Minibinder design against a Xanthomonadaceae DUF2958 domain-containing protein

A loop phenylalanine, followed directly by a second phenylalanine on a strand, was the landmark of this site on a DUF2958 domain-containing protein from Xanthomonadaceae. Around the pair lay helical tryptophans and scattered charged residues. Every structure and binding verdict here came from computation, not experiment.

Target sequence, possibly one domain of the protein: MPDIPNEANPLKPGEIYEDPFFHPCLCLGLDDAGFAWGVSLFDGSYPRQTDLYMSGIRRLTLEEAWEWRMRGPDAIAAIWLAEHPELQLP

Starting 65-residue minibinder: MSLEEEFLRAMGALKAVLLELLREYYRAGPERRPEVHRRIRALEKAMYEMIREYRREVARRRRRQ

This is the structural model for those sequences.
Amino acid sequence: MPDIPNEANPLKPGEIYEDPFFHPCLCLGLDDAGFAWGVSLFDGSYPRQTDLYMSGIRRLTLEEAWEWRMRGPDAIAAIWLAEHPELQLP
Amino acid sequence: MSLEEEFLRAMGALKAVLLELLREYYRAGPERRPEVHRRIRALEKAMYEMIREYRREVARRRRRQ
Repeated sequence: MPDIPNEANPLKPGEIYEDPFFHPCLCLGLDDAGFAWGVSLFDGSYPRQTDLYMSGIRRLTLEEAWEWRMRGPDAIAAIWLAEHPELQLP
Repeated sequence: MSLEEEFLRAMGALKAVLLELLREYYRAGPERRPEVHRRIRALEKAMYEMIREYRREVARRRRRQ
């Protein structure tokens, strides 16, 4: 069951999450507008900003982040596709 | 179709392409990985620009109301 940040349990600095572009990221903090800012554990890219229109973020366990980093999105791609069956490539 | 619906549909299509590029990165041998990564970065840059443009247009429409 995905662990989705929300108002009662918001994403916090130090937590690991999947951003809307599928990257496992380390949360560095939130800005004044409430957007999360992170650094990619896939390729080190920074800054990566997450907003509400790009929802699809979820917290990752350390094991999930490691599997993603070492094996790619297929470690967790089945979860994502099961939640979004309409998003198949033509 | 509304501005929001059009944006979400376009982003969904681009996210599907992005996921496939990420899969390709992990299937690729070391000789091809830098090129695949460059394509990932280029697509993400374009998607971030689309988000910025969308946010600006939403803000513009709010100010006119």

The binder met the target with two helices. Helix 1 ran past target F21 and F22 toward W68, P73 and W80, while helix 2 faced F21, H23, D43, R48 and M54. A script chose the replacements, and each mutant was compared with the parent sequence, meaning the best design up to that point.

Mutant 1. E4→R and A13→R changed two helix 1 residues that had no steady target contact. The mutant outperformed the start in silico and became the parent sequence. R4 remained free and R13 only grazed target L87. Binder A16 gained packing on target W80 and R23 on P73, while L18 lost F22. These contacts explained little, though added positive charge may have suited a target that is acidic overall.

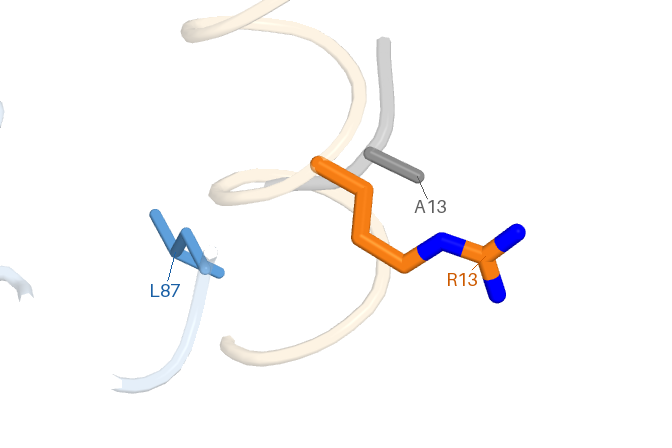
A13→R beside target L87, with the old side chain gray, the new one orange and target residues blue, as in all close-ups. In every panel, a dashed line is a polar contact in that particular model; the text counts only contacts that most of the models share.

Mutant 2. M11→F replaced a helix 1 methionine that brushed target F21, and I51→Q a helix 2 isoleucine that packed on it. The modelled interface improved, and both replacements were carried forward. F11 now packed on F21, Q51 lay against target M54, and binder Y48 gained packing and a hydrogen bond with target Q49. Contact between aromatic rings was a plausible benefit, but neither replacement was tested alone.

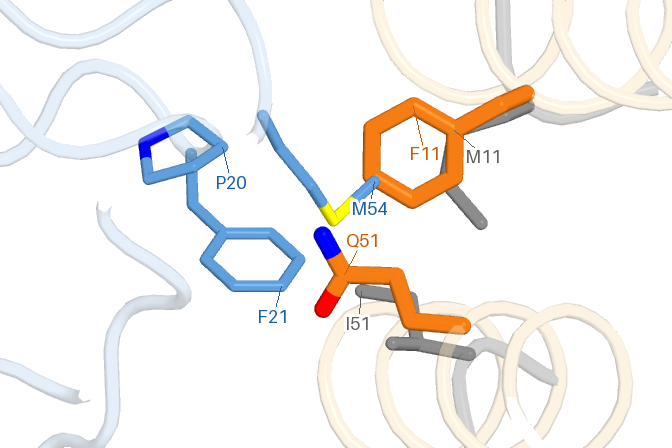
M11→F and I51→Q with target P20, F21 and M54.

Mutant 3. L18→F altered a helix 1 contact with target F21, and Y48→R the helix 2 tyrosine bonded to target Q49. Together they were predicted to be strongly deleterious and were dropped. Both new residues packed on F21, and the arginine hydrogen-bonded to the Q49 backbone, but it also sat near the target's own R48. Binder E44 lost its hold on target H23. Repulsion between the arginines, or crowding around F21, may have been responsible.

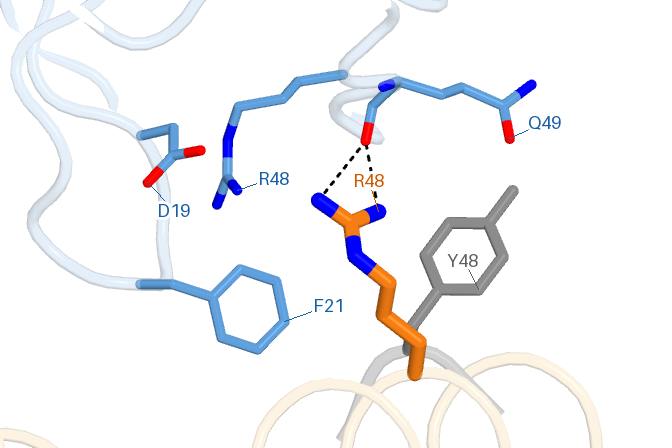
Y48→R among target D19, F21, R48 and Q49.

Mutant 4. L22→A and Y26→F lay a turn apart on helix 1. The leucine had packed on target F22, F42, W68 and P73; the tyrosine had packed on F42, W68, R69, R71 and G72 and hydrogen-bonded to the backbone of W68 and R69. This pair was expected to hurt badly, and the parent sequence stayed. No reliable binding pose emerged. Alanine presumably left a hydrophobic hollow unfilled, while phenylalanine lacked the hydroxyl for those bonds.

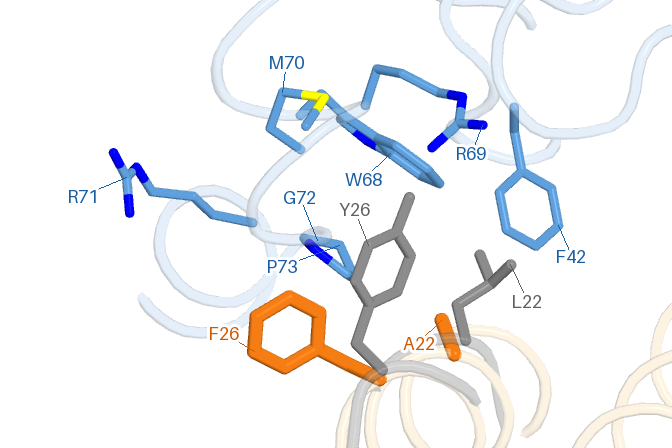
L22→A and Y26→F laid onto the parent's pose, near target F42, W68, R69 and P73.

Mutant 5. F11→L, A16→L and L19→Q all fell on helix 1, where F11 had touched target F21, A16 had met W80 and L87, and L19 had packed on F22, P73 and A77. The mutant underperformed heavily in silico and was set aside. It could not be placed on the target with confidence. A polar amide in a nonpolar patch, extra bulk beside W80 and the loss of an aromatic ring were all possible causes.

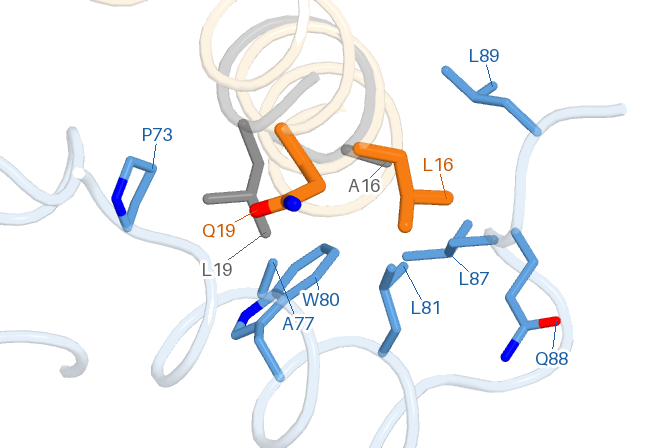
A16→L and L19→Q superposed on the parent's pose, with target P73, A77, W80 and L87.

Mutant 6. K15→E reversed the charge of a helix 1 lysine that hydrogen-bonded to the target P20 backbone and packed on F22 and W80. Q51→I restored the original residue where glutamine had touched target M54. The pair was predicted to destabilize the complex severely, left no trustworthy pose and was discarded. Since earlier designs had docked with I51, suspicion fell on glutamate, which cannot donate a hydrogen bond to a backbone carbonyl.

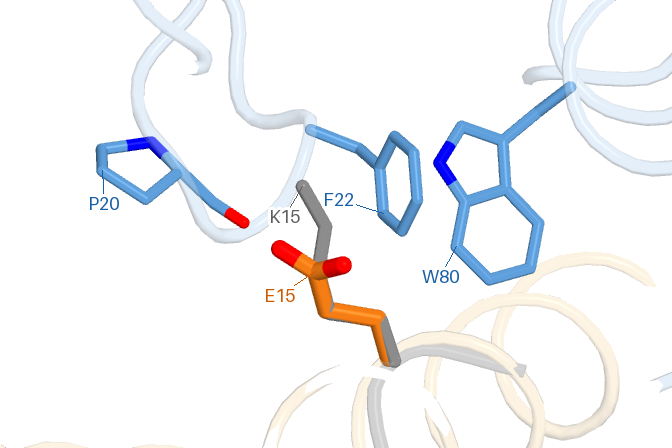
K15→E placed on the parent's pose, beside target P20, F22 and W80.

Mutant 7. L18→T and L19→F replaced neighboring helix 1 leucines, the first resting on target F21 and the second on F22, P73 and A77. The modelled interface deteriorated, so neither was kept. F19 retained the leucine's partners and added W80, but T18 only skimmed F21 and F22. Binder A16 lost target W80, and Y48 lost Q49. Threonine may have been too short and too poor a helix former, or the new ring may have displaced its neighbors.

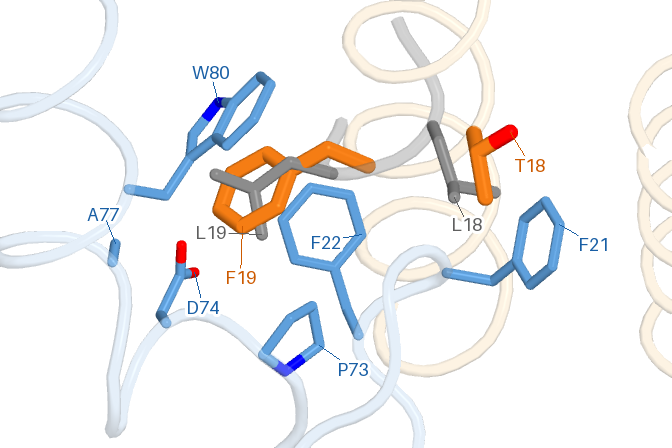
L18→T and L19→F with target F21, F22, P73, A77 and W80.

Mutant 8. E20→L changed a helix 1 glutamate that grazed target L89, and Y48→F removed the hydroxyl from the tyrosine that engaged target Q49. The combination was predicted to be deleterious and was not adopted. L20 packed on target L89 and P90, and binder L19 also reached L89, while F48 kept only faint contact with F21 and Q49. Packing was gained in one place and a hydrogen bond lost in another, and the contacts did not settle why the balance was unfavorable.

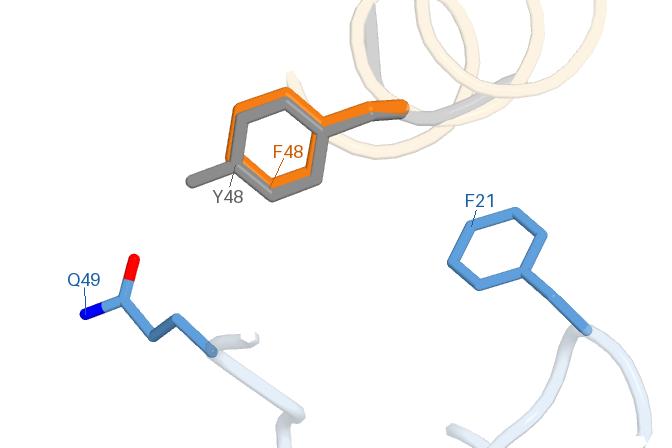
Y48→F next to target F21 and Q49.

Mutant 9. E44→D and R55→A shortened two helix 2 residues. E44 had packed on target F21 and H23, hydrogen-bonded to H23 and formed a salt bridge with R48; R55 had packed on F35. In silico the mutant underperformed by a wide margin, leaving the parent sequence in place. D44 kept both polar interactions but lost the packing, and A55 made no steady contact. Binder I40 gained target F42. The carbon stems of the longer side chains probably mattered along with their charges.

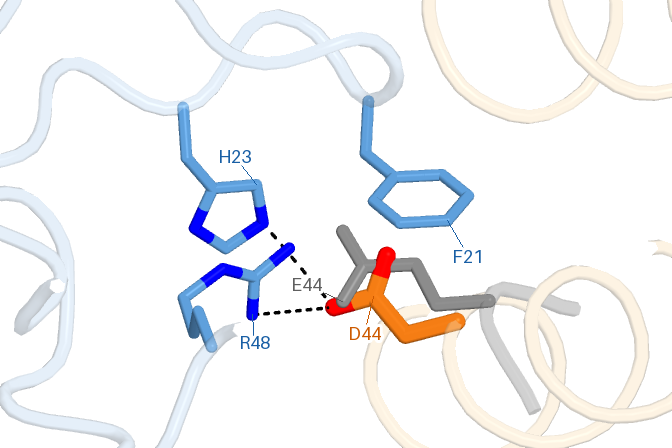
E44→D with target F21, H23 and R48.

Mutant 10. E20→M, Y26→W and Q51→E changed the light contact with target L89, the tyrosine bonded to the W68 and R69 backbone, and the glutamine on M54, respectively. The modelled interface deteriorated sharply, and all three were rejected. M20 packed on L89, but W26 lost the backbone bonds and E51 came close to target D51. Binder L22 also lost target P73, and Y48 lost Q49. The missing tyrosine bonds and the repulsion between acids were the likeliest costs.

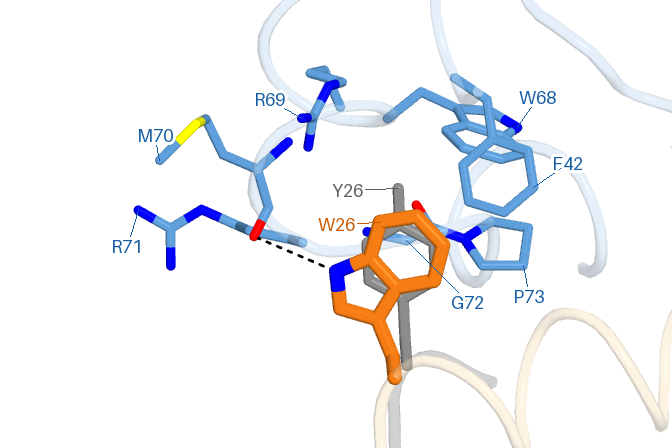
Y26→W against target F42 and the stretch from W68 to P73.

Mutant 11. L18→Y enlarged a helix 1 residue on target F21, R23→E reversed a helix 1 charge paired with target D74, and E44→M removed the helix 2 acid that engaged H23 and R48. This set was expected to hurt greatly and went no further. The model found no dependable pose. Removing the binder's half of both salt bridges, and facing D74 with another acid, offered a plausible reason, although tyrosine might also have crowded F21.

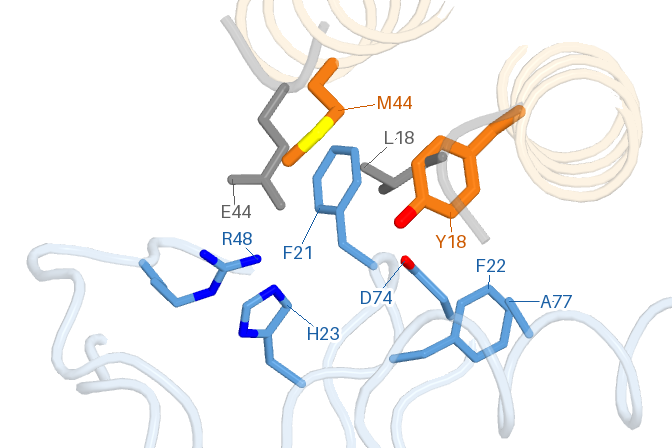
L18→Y and E44→M with target F21, F22, H23 and R48.

Mutant 12. R23→Q and E44→R again changed the partners of target D74 and R48. A large destabilization of the complex was predicted, and the parent sequence was retained. Once more the binder had no convincing placement. Glutamine could not form a salt bridge, and arginine would have faced the like charge of R48. With L18 intact this time, the result suggested that at least one of the charge pairs was important.

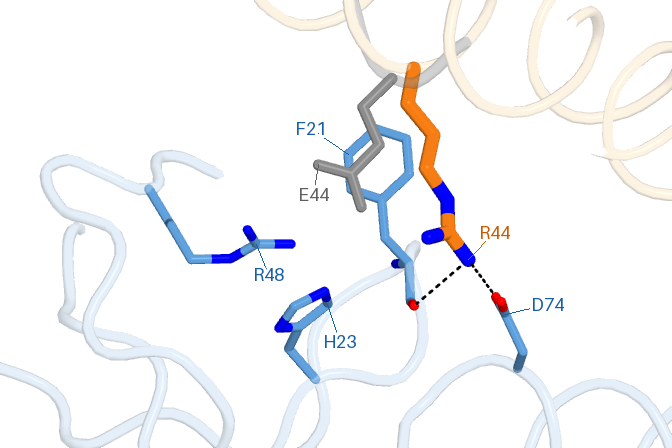
E44→R with target F21, H23, R48 and D74.

Mutant 13. Y25→V replaced a helix 1 ring lying on target F42, and R55→N the helix 2 arginine on target F35. Predicted to be highly deleterious, the pair was abandoned. V25 still touched F42, but N55 merely brushed M54. Binder H37 traded its hydrogen bond and packing with target D43 for contact with F42, and L22 lost P73. As in mutant 9, a short residue at position 55 seemed unable to reach F35, though the smaller valine may also have let H37 shift.

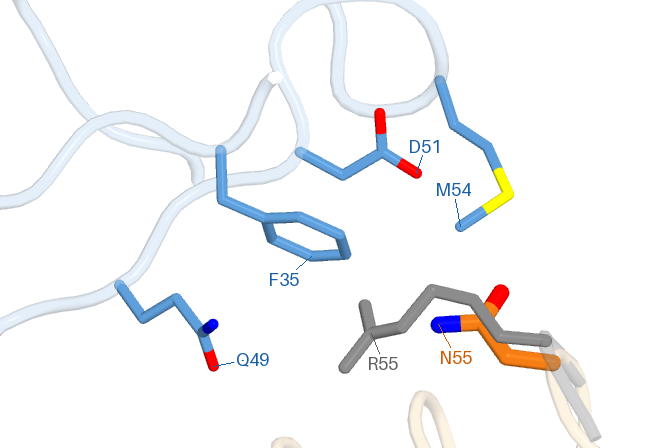
R55→N near target F35, Q49, D51 and M54.

Mutant 14. L22→I and Y26→W revisited the helix 1 pair that covered target F22, F42 and the stretch from W68 to P73. The mutant underperformed in silico and was not kept. I22 lost F22. W26 gained M70 and P73 but gave up F42, R71 and the backbone hydrogen bonds. Both tryptophan mutants lacked those bonds, suggesting that a larger ring did not make up for the tyrosine hydroxyl, although isoleucine's branching may have contributed here.

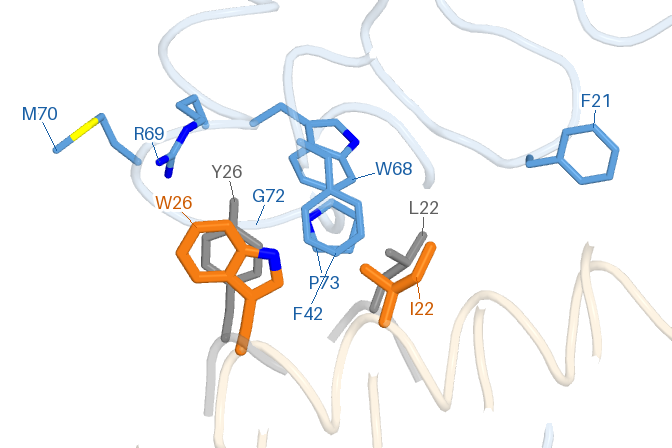
L22→I and Y26→W with target F42, W68, R69, M70 and P73.

Mutant 15. G12→N and E20→A changed helix 1 residues in light contact with the target, G12 with W80 and L87 and E20 with L89. Y48→S removed the helix 2 ring that engaged target Q49. The three were predicted to stabilize the complex and entered the parent sequence together. N12 packed on W80, A20 on P90, and S48 just touched F21. Binder L19 and R23 gained target L89, while L22 lost P73. Closer seating against W80 and the target's tail may have helped, and the Q49 bond appeared dispensable in this setting.

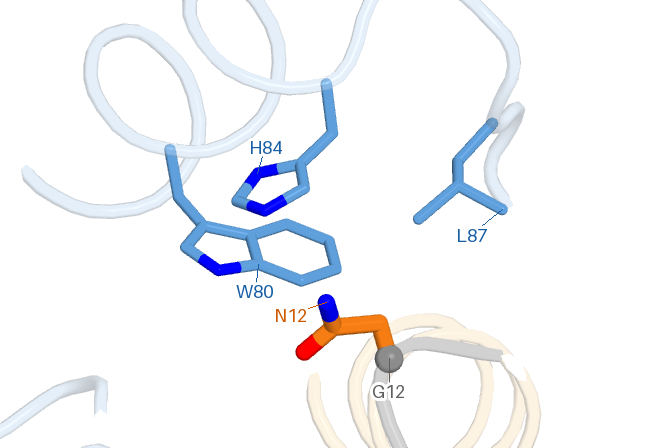
G12→N beside target W80, H84 and L87.

Mutant 16. L8→S replaced a helix 1 leucine that grazed target S55, and H37→N the helix 2 histidine that packed on and hydrogen-bonded to target D43. These were expected to hurt and were left out. Neither new residue made steady contact, and binder R55 lost a salt bridge it had in the parent with target D51. Asparagine was probably too short to reach D43; the distant loss was unexplained.

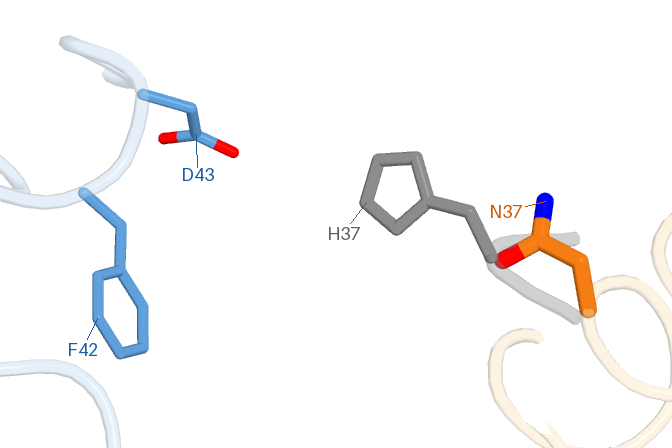
H37→N near target F42 and D43.

Mutant 17. F7→H and K15→M changed helix 1 residues that had packed on target M54 and on F22 and W80, respectively, with K15 also bonded to the P20 backbone. The modelled interface deteriorated, and the parent sequence stood. H7 made no steady contact, while M15 kept the packing without the hydrogen bond. Binder L18, L19 and Y26 gained packing, but F11 lost target P20, Y54 lost M54 and R55 lost F35. Together with mutant 6, this hinted that lysine's amine mattered, though the loss of F7 could also account for it.

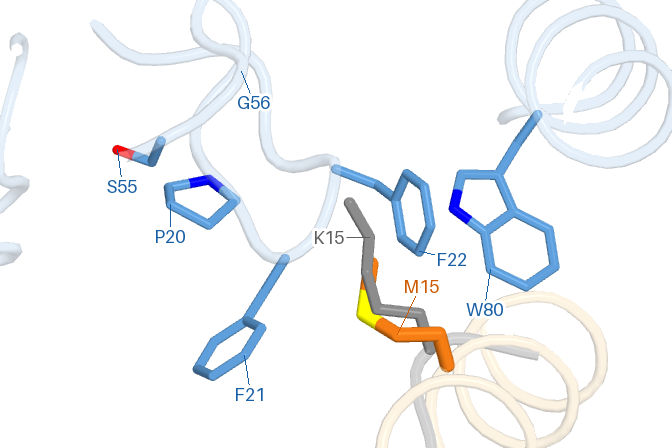
K15→M with target P20, F21, F22 and W80.

Mutant 15 was the best design overall. It carried E4→R, M11→F, G12→N, A13→R, E20→A, Y48→S and I51→Q, had a confidently modelled interface, and far outperformed the start in silico.

Final sequence: MSLREEFLRAFNRLKAVLLALLREYYRAGPERRPEVHRRIRALEKAMSEMQREYRREVARRRRRQ

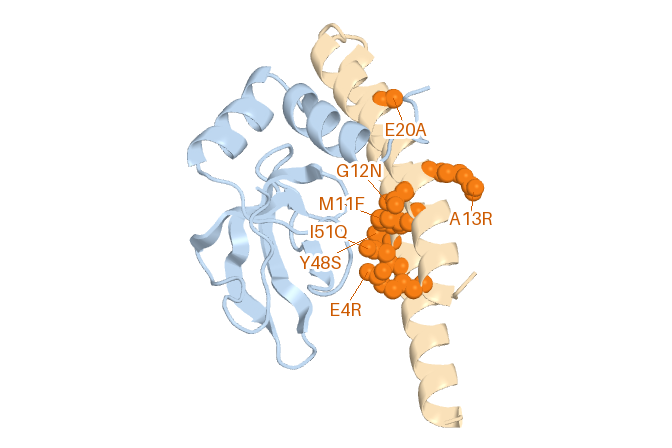
The final complex, with the target pale blue, the binder pale orange and side chains that differ from the start as orange spheres.

The predictions favored a nonpolar face over the target's aromatic residues: binder F11, L18 and M47 on F21, L19 and L22 on F22, Y25 on F42, and F7 and Y54 on M54. Around it they favored polar groups with the right reach and charge: tyrosine at binder position 26 for the R69 backbone, lysine at 15 for the P20 backbone, arginine at 23 for D74, histidine at 37 for D43, glutamate at 44 for H23 and R48, and arginine at 55 for F35 and D51. Modest side chains at 12, 16 and 20 fitted against target W80 and P90, and position 48 tolerated serine.

Because replacements always came in groups, each preference remained an inference. The predictions disfavored like charges facing target R48, D51 or D74, polar residues at binder positions 18 and 19, shorter side chains at 22, 37, 44 and 55, and giving up the backbone hydrogen bonds from positions 15 and 26, even in exchange for more packing.